The binder covered a patch of helices and loops on a DUF6398 domain-containing protein from Planctomycetota. This surface combined a helical face of basic and nonpolar side chains with the largely hydrophobic end of the chain. All structures and binding outcomes described here were computed, not measured.

The target sequence was: MNATTPEFETDCRLHLDRFFAAHPDATMEKRAHKALRLLRASEKPIKGKAEGWAAGIVYAVGTYDRPPVGVPNVLNSEFEKLMGVSMGTARNRAAAVREFMTL

The starting antibody Fv was: VH: EVQLVQSGAEVKKPGSSVKVSCKASGGRFDDYSISWVRQAPGQGLEWMGGIILLLDFPNYAQKFQGRVTITADESTSTAYMELSSLRSEDTAVYYCARTNNAGYNSFSSWGQGTLVTVSS VL: NFMLTQPHSVSESPGKTVTISCTRSSGSLSPKYLYWYQQRPGSAPTTVIYRGDKRPSGVPDRFSGSIDSSSNSASLTISGLKTEDEADYYCQSLDKSDNRVVFGGGTKLTVL

Predicted complex (target, then binder):
Amino acid sequence: MNATTPEFETDCRLHLDRFFAAHPDATMEKRAHKALRLLRASEKPIKGKAEGWAAGIVYAVGTYDRPPVGVPNVLNSEFEKLMGVSMGTARNRAAAVREFMTL
Amino acid sequence: EVQLVQSGAEVKKPGSSVKVSCKASGGRFDDYSISWVRQAPGQGLEWMGGIILLLDFPNYAQKFQGRVTITADESTSTAYMELSSLRSEDTAVYYCARTNNAGYNSFSSWGQGTLVTVSS
Amino acid sequence: NFMLTQPHSVSESPGKTVTISCTRSSGSLSPKYLYWYQQRPGSAPTTVIYRGDKRPSGVPDRFSGSIDSSSNSASLTISGLKTEDEADYYCQSLDKSDNRVVFGGGTKLTVL
């Protein structure tokens, strides 16, 4: 699925909304939606499914200022279950999302 | 398409502070980063710091740590740079600049510059 | 921490080709974070090359960028030189270790 399609953005947003319904955090949620908008606008090729990218976004905004051992206050197994992807996939996507978090 | 308009020139005394504004138009303010770059007369470009608008998170050049404060106001689409404890060597043109590529530093839009003169 | 070193000045005749170098002192140059800016007197800089070798819209194709990993340097090449190309040119990169922007010292191009 190409990140420039409306279906991709809608699907990512649904996955983000599911995560933040289970783990409310207004600041992190705002950052996640900004990151999704930047991902959609990126000149980089975006390959893969919406759930992987949604997980990468949550992981990136949750770990940007700390050791990348998991999203704060969420067990890795719970994160994988809720997002439908492995931690490995989430970390891989997060690396690309972190490129929007540099100067 | 993105335009950055800076506040006007200032004349300051040593030991005082200056706050320069940078208003963005023609796009979403929080999609990018804003950096501050200065240029002393006859000298090269010197990065002072920037703010990652996604995170509302400033990052400062080591030389200016403790003297510079960079902030942004999303509601007015305006970034600010405040430099304190001014000295004569801080006389420079101060530019704001904005990236146009998510995740990559490319200063594709520059403000017109603000001359700050520090004189006794 | 690293520095970007550029020649202080270069000159060449109209219609010829000039190359401006930008050498990174330590660590490897990455095309992802390598940019070139043109600055005419009294004006703000403008981007002429981004991400190592790409041109923004409106920049003539006679401007090109490249990276030579063996010398850890980038080059800005301007072919078909015009008098309007007379300006200062800066390379810029990012120090990923501390998220710091680094500018080269600048190169004054004179077109004789």

Numbering runs sequentially along each chain. Binder residues carry the prefix VH or VL, and unprefixed residues belong to the target.

At the start, VH D30 and VH D31 formed salt bridges with R37 on the basic helix. CDR-H2 laid nonpolar side chains against that helix and M101, while CDR-L3 met the terminal residues T102 and L103. Each step mutated the parent sequence, meaning the best design up to that point.

Step 1, VH L55E, scored far below the parent sequence. The leucine in CDR-H2 had rested against R31, Y64 and M101, with a backbone hydrogen bond to R31. The mutant could not be placed reliably on the target. A plausible reading is that this partly nonpolar site tolerated a carboxylate poorly, despite the nearby arginine.

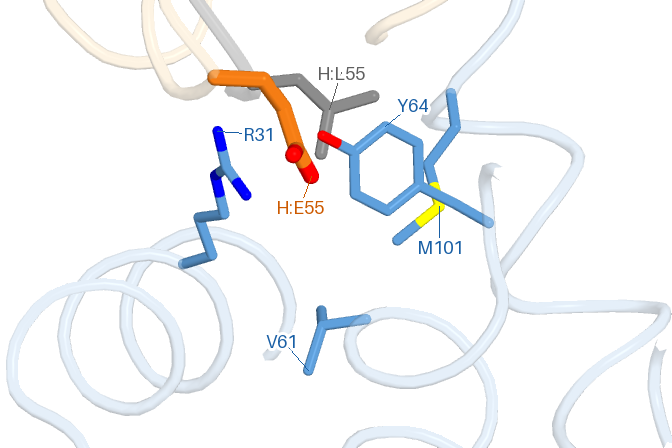
VH L55E is overlaid on the parent's pose near R31, V61, Y64 and M101, with the old side chain gray, the new one orange and target residues blue. Only one of the repeated predictions is pictured each time, with dashes for its possible hydrogen bonds; the discussion ignores those that don't recur across predictions.

In step 2, VH L55D + VL N99M also scored far below the parent. VL N99 had touched T102 and L103 and hydrogen-bonded to the L103 backbone. Again no dependable pose emerged. The result fitted a dislike of acid at VH 55, although the methionine may have contributed.

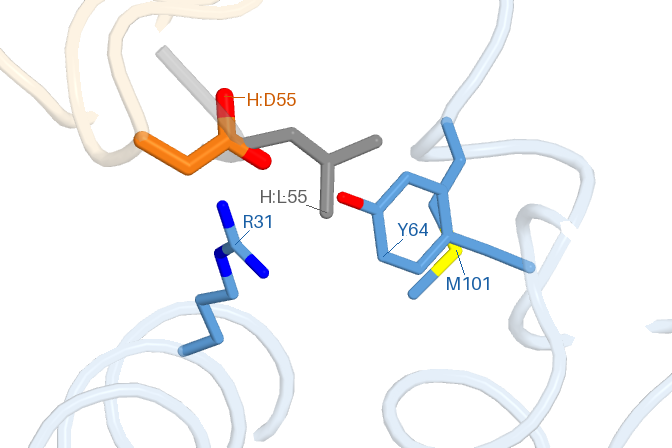
VH L55D is overlaid on the parent's pose beside R31, Y64 and M101.

Step 3 introduced VH T99K, which scored far above the parent and was carried forward. The threonine in CDR-H3 had made no lasting contact, whereas lysine reached L103, lay against it and hydrogen-bonded to its backbone. Because L103 ends the modelled chain, the lysine's positive charge may also have complemented the terminal carboxylate. Nearby, VH S33 gained contact with L103, and VL N99 bonded to the M101 backbone.

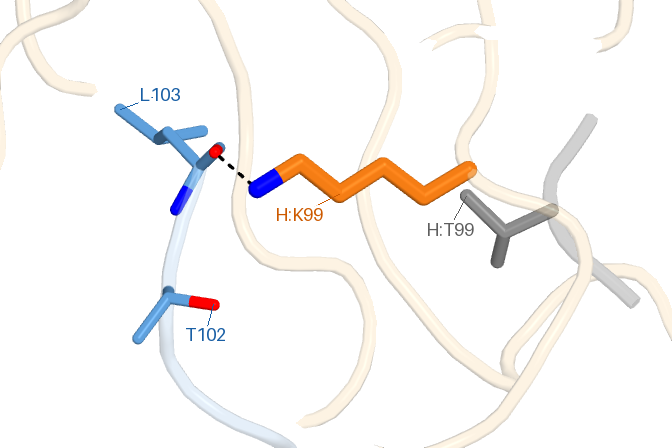
VH T99K is shown with T102 and L103.

VH Y104D, in step 4, scored about level with the parent and was not kept. The tyrosine in CDR-H3 had leaned on target E99, while aspartate found no steady partner. That aromatic contact apparently added little.

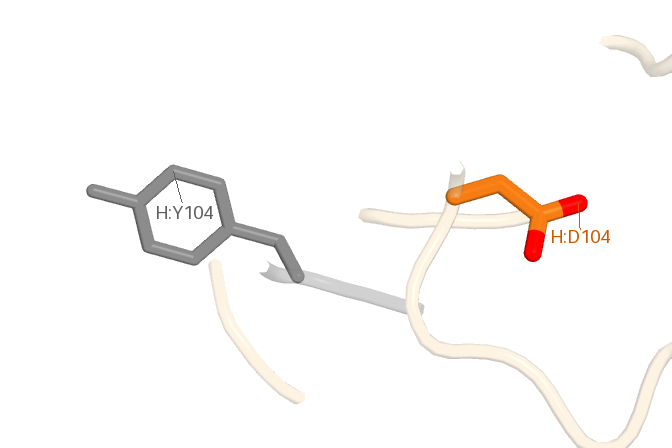
VH Y104D is shown with the old binder laid onto the new pose and no target residue close enough to draw.

With VH I52F, step 5 scored far below the parent. The isoleucine in CDR-H2 had contacted M101 and L103; phenylalanine kept M101 but met T102 in place of L103. The larger ring probably fitted poorly around the target's terminus, and a new contact between VH N101 and L38 did not compensate.

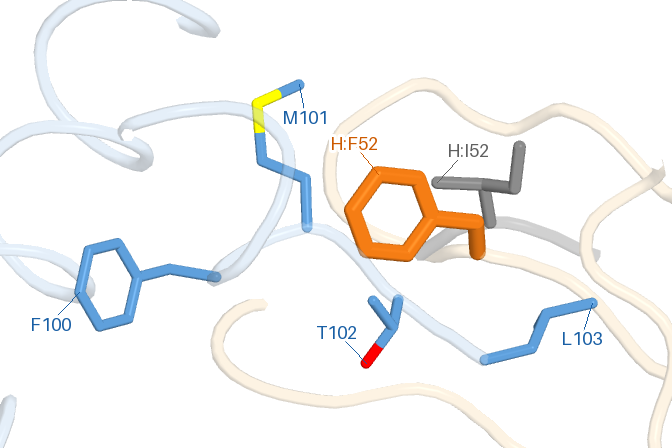
VH I52F appears beside F100, M101, T102 and L103.

Step 6, VL N99D, scored on a par with the parent, which stayed in place. Aspartate retained the contact and backbone hydrogen bond with L103 but lost the bond to the M101 backbone, consistent with its lack of a side-chain donor. Either that bond was dispensable or small packing shifts nearby offset its loss.

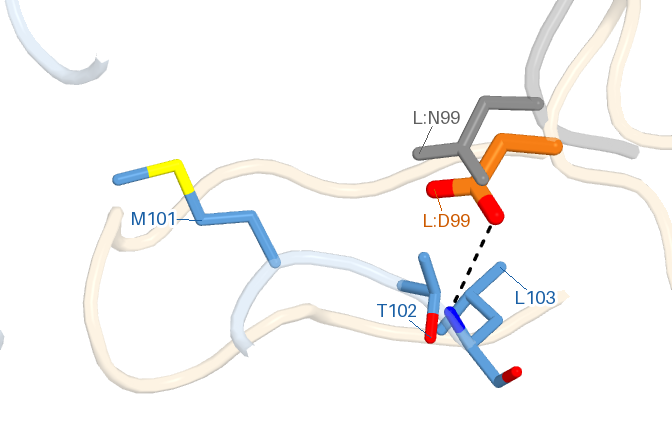
VL N99D is drawn with M101, T102 and L103.

In step 7, VH K99I scored below the parent. Isoleucine lost both the lysine's packing and its hydrogen bond with L103, and VL N99 let go of the M101 backbone. Hydrophobicity alone seemed no substitute for a long side chain with a charged, hydrogen-donating tip.

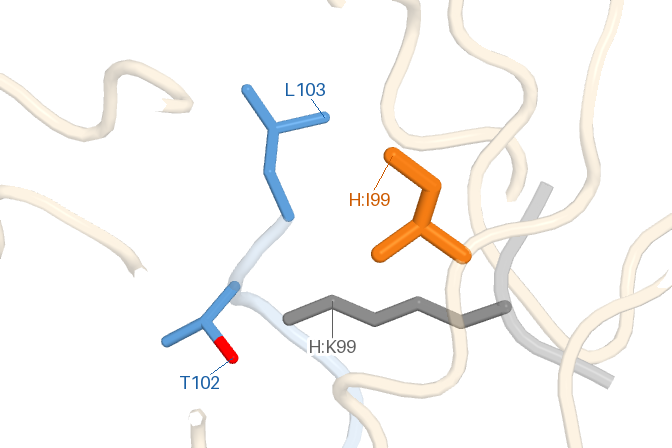
VH K99I is shown near T102 and L103.

Step 8 combined VH K99T + VH Y104D and scored below the parent. The restored threonine only grazed L103, and aspartate again gave up the contact with target E99. Since VH Y104D alone had been neutral, removal of the lysine was the likelier cause.

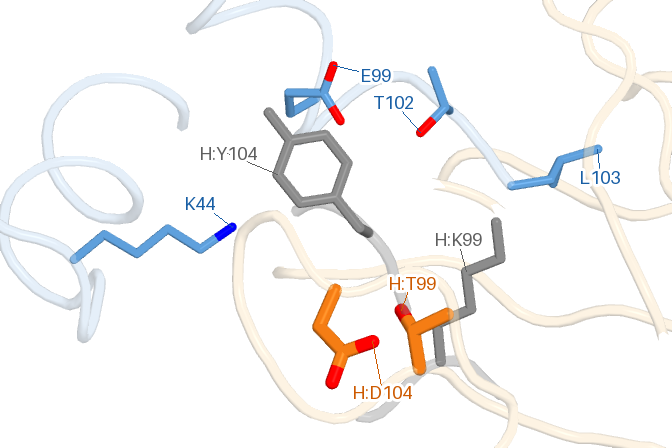
VH K99T + VH Y104D is shown with target K44, E99, T102 and L103.

VH L54F, in step 9, scored above the parent and was retained. The leucine in CDR-H2 had covered R31, K34 and A35. Phenylalanine kept these and extended to L38 and M101. Its broad ring probably filled the space between the basic helix and the terminal segment more completely, using the aliphatic stems of arginine and lysine as packing surface too.

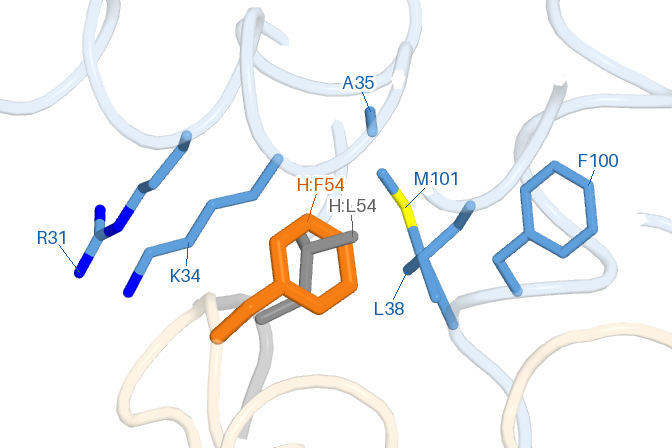
VH L54F appears among R31, K34, A35, L38, F100 and M101.

In step 10, VH D31N + VH I52L scored far below the new parent. Neutral asparagine in CDR-H1 lost the salt bridge to R37 and scarcely reached L38. Leucine still contacted M101 and L103 and added Y64, but VH F54 lost its packing against R31. The missing charge, the altered branching or both could have been responsible.

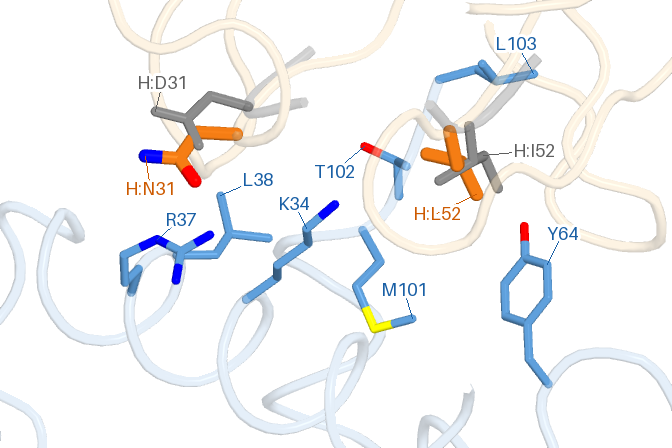
VH D31N + VH I52L is drawn with K34, R37, L38, Y64, M101 and L103.

Step 11, VH I51W + VL L94R, scored far below the parent. VH 51 only brushed L103 before and after, while arginine in CDR-L3 kept the leucine's contact with T102 and added a hydrogen bond. Farther away, VH E74 lost its salt bridges to K30 and K34, and VH F57 parted from D65. Either larger side chain might have shifted the binder, at a cost that outweighed the local gain.

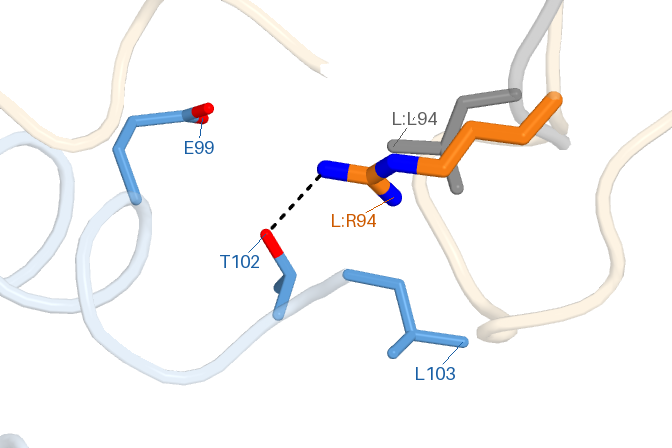
VL L94R is shown with target E99, T102 and L103.

At step 12, VL N99W scored below the parent. Tryptophan touched T102 but gave up the packing on L103 and the hydrogen bonds to the M101 and L103 backbones. Aspartate had preserved the hold on L103 without penalty, which suggests that a small polar group able to engage this residue mattered here.

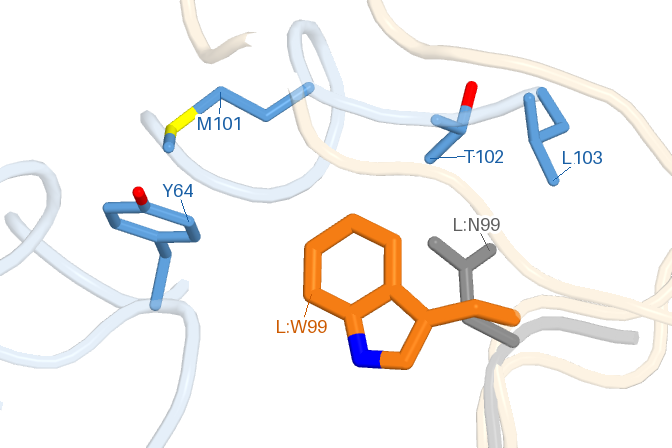
VL N99W appears beside Y64, M101, T102 and L103.

Step 13 paired VH R28I + VH I52V, scored above the parent and replaced it. Isoleucine in CDR-H1 still lay against R37, but without placing another positive charge beside it. Valine kept the contacts with M101 and L103, while VH S33 and VH N59 came into contact with L103. Relief of repulsion and a closer fit around the terminus were both plausible, and neither mutation was tested alone.

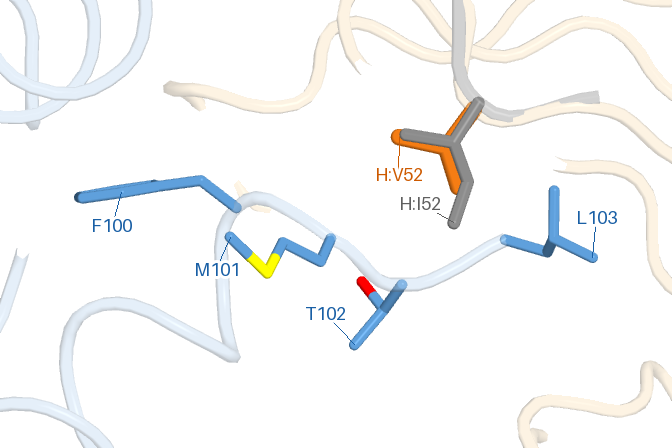
VH I52V is drawn with F100, M101, T102 and L103.

In step 14, VH G103K scored about the same as the parent and was set aside. The glycine in CDR-H3 had lacked a steady partner. Lysine reached E43 but formed no salt bridge, so proximity to an opposite charge brought no clear gain in predicted binding.

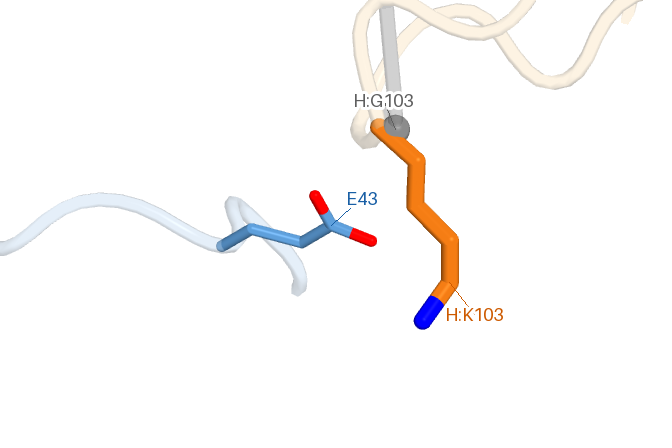
VH G103K is shown next to E43.

Step 15, VH F57N, scored roughly even with the parent and was not adopted. The ring in CDR-H2 had covered Y64 and D65, whereas asparagine touched only Y64. This loop of the target appeared not to require an aromatic partner at that position.

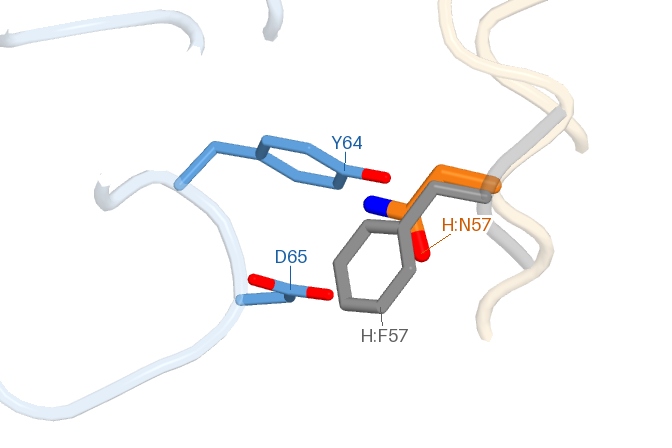
VH F57N appears with Y64 and D65.

In step 16, VH N100H + VH N105R scored above the parent and was kept. Neither asparagine in CDR-H3 had made steady contact with the target. Histidine only skimmed L38 and A41, arginine found no lasting partner, and VH K99 lost a hydrogen bond to T102, though it still bonded to that residue's backbone. These contacts did not explain the gain.

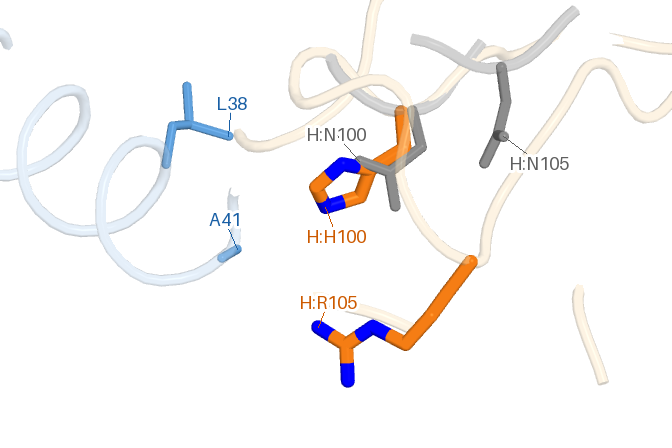
VH N100H + VH N105R is shown with L38 and A41.

That design was the best overall and scored far above the start. It carried VH R28I + VH I52V + VH L54F + VH T99K + VH N100H + VH N105R, with VL unchanged.

Its sequence was: VH: EVQLVQSGAEVKKPGSSVKVSCKASGGIFDDYSISWVRQAPGQGLEWMGGIVLFLDFPNYAQKFQGRVTITADESTSTAYMELSSLRSEDTAVYYCARKHNAGYRSFSSWGQGTLVTVSS VL: NFMLTQPHSVSESPGKTVTISCTRSSGSLSPKYLYWYQQRPGSAPTTVIYRGDKRPSGVPDRFSGSIDSSSNSASLTISGLKTEDEADYYCQSLDKSDNRVVFGGGTKLTVL

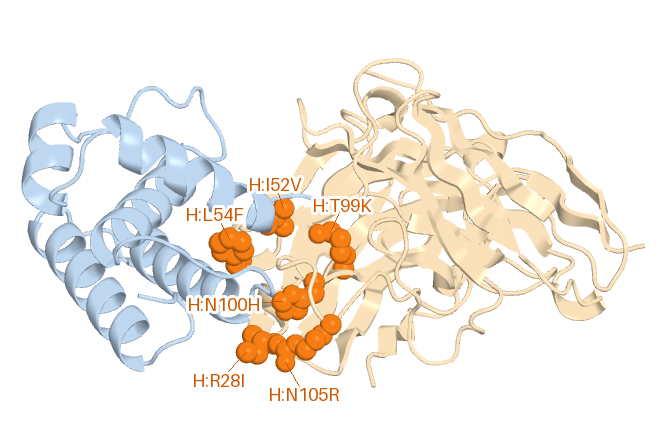
The whole final complex shows the target in pale blue, the binder in pale orange and the side chains that differ from the start as orange spheres.

Taken together, the predictions favored a binder that held the target's terminus while covering the basic helix. At the terminus, they preferred lysine at VH 99 to threonine or isoleucine, and a small hydrogen-bonding residue, asparagine or aspartate, at VL 99. The better designs had a compact, beta-branched side chain at VH 52 against M101 and L103. Along the helix, the predictions favored phenylalanine at VH 54 and leucine at VH 55. Around R37, they leaned toward an acid at VH 31 and an uncharged residue at VH 28, although this evidence came only from paired mutations, as did the support for VH H100 and VH R105.

VH 57, VH 103 and VH 104 tolerated the substitutions tried. The changes the predictions argued against were acids at VH 55, large rings at VH 52 or VL 99, the combination of VH W51 with VL R94, and loss of the lysine that reached L103.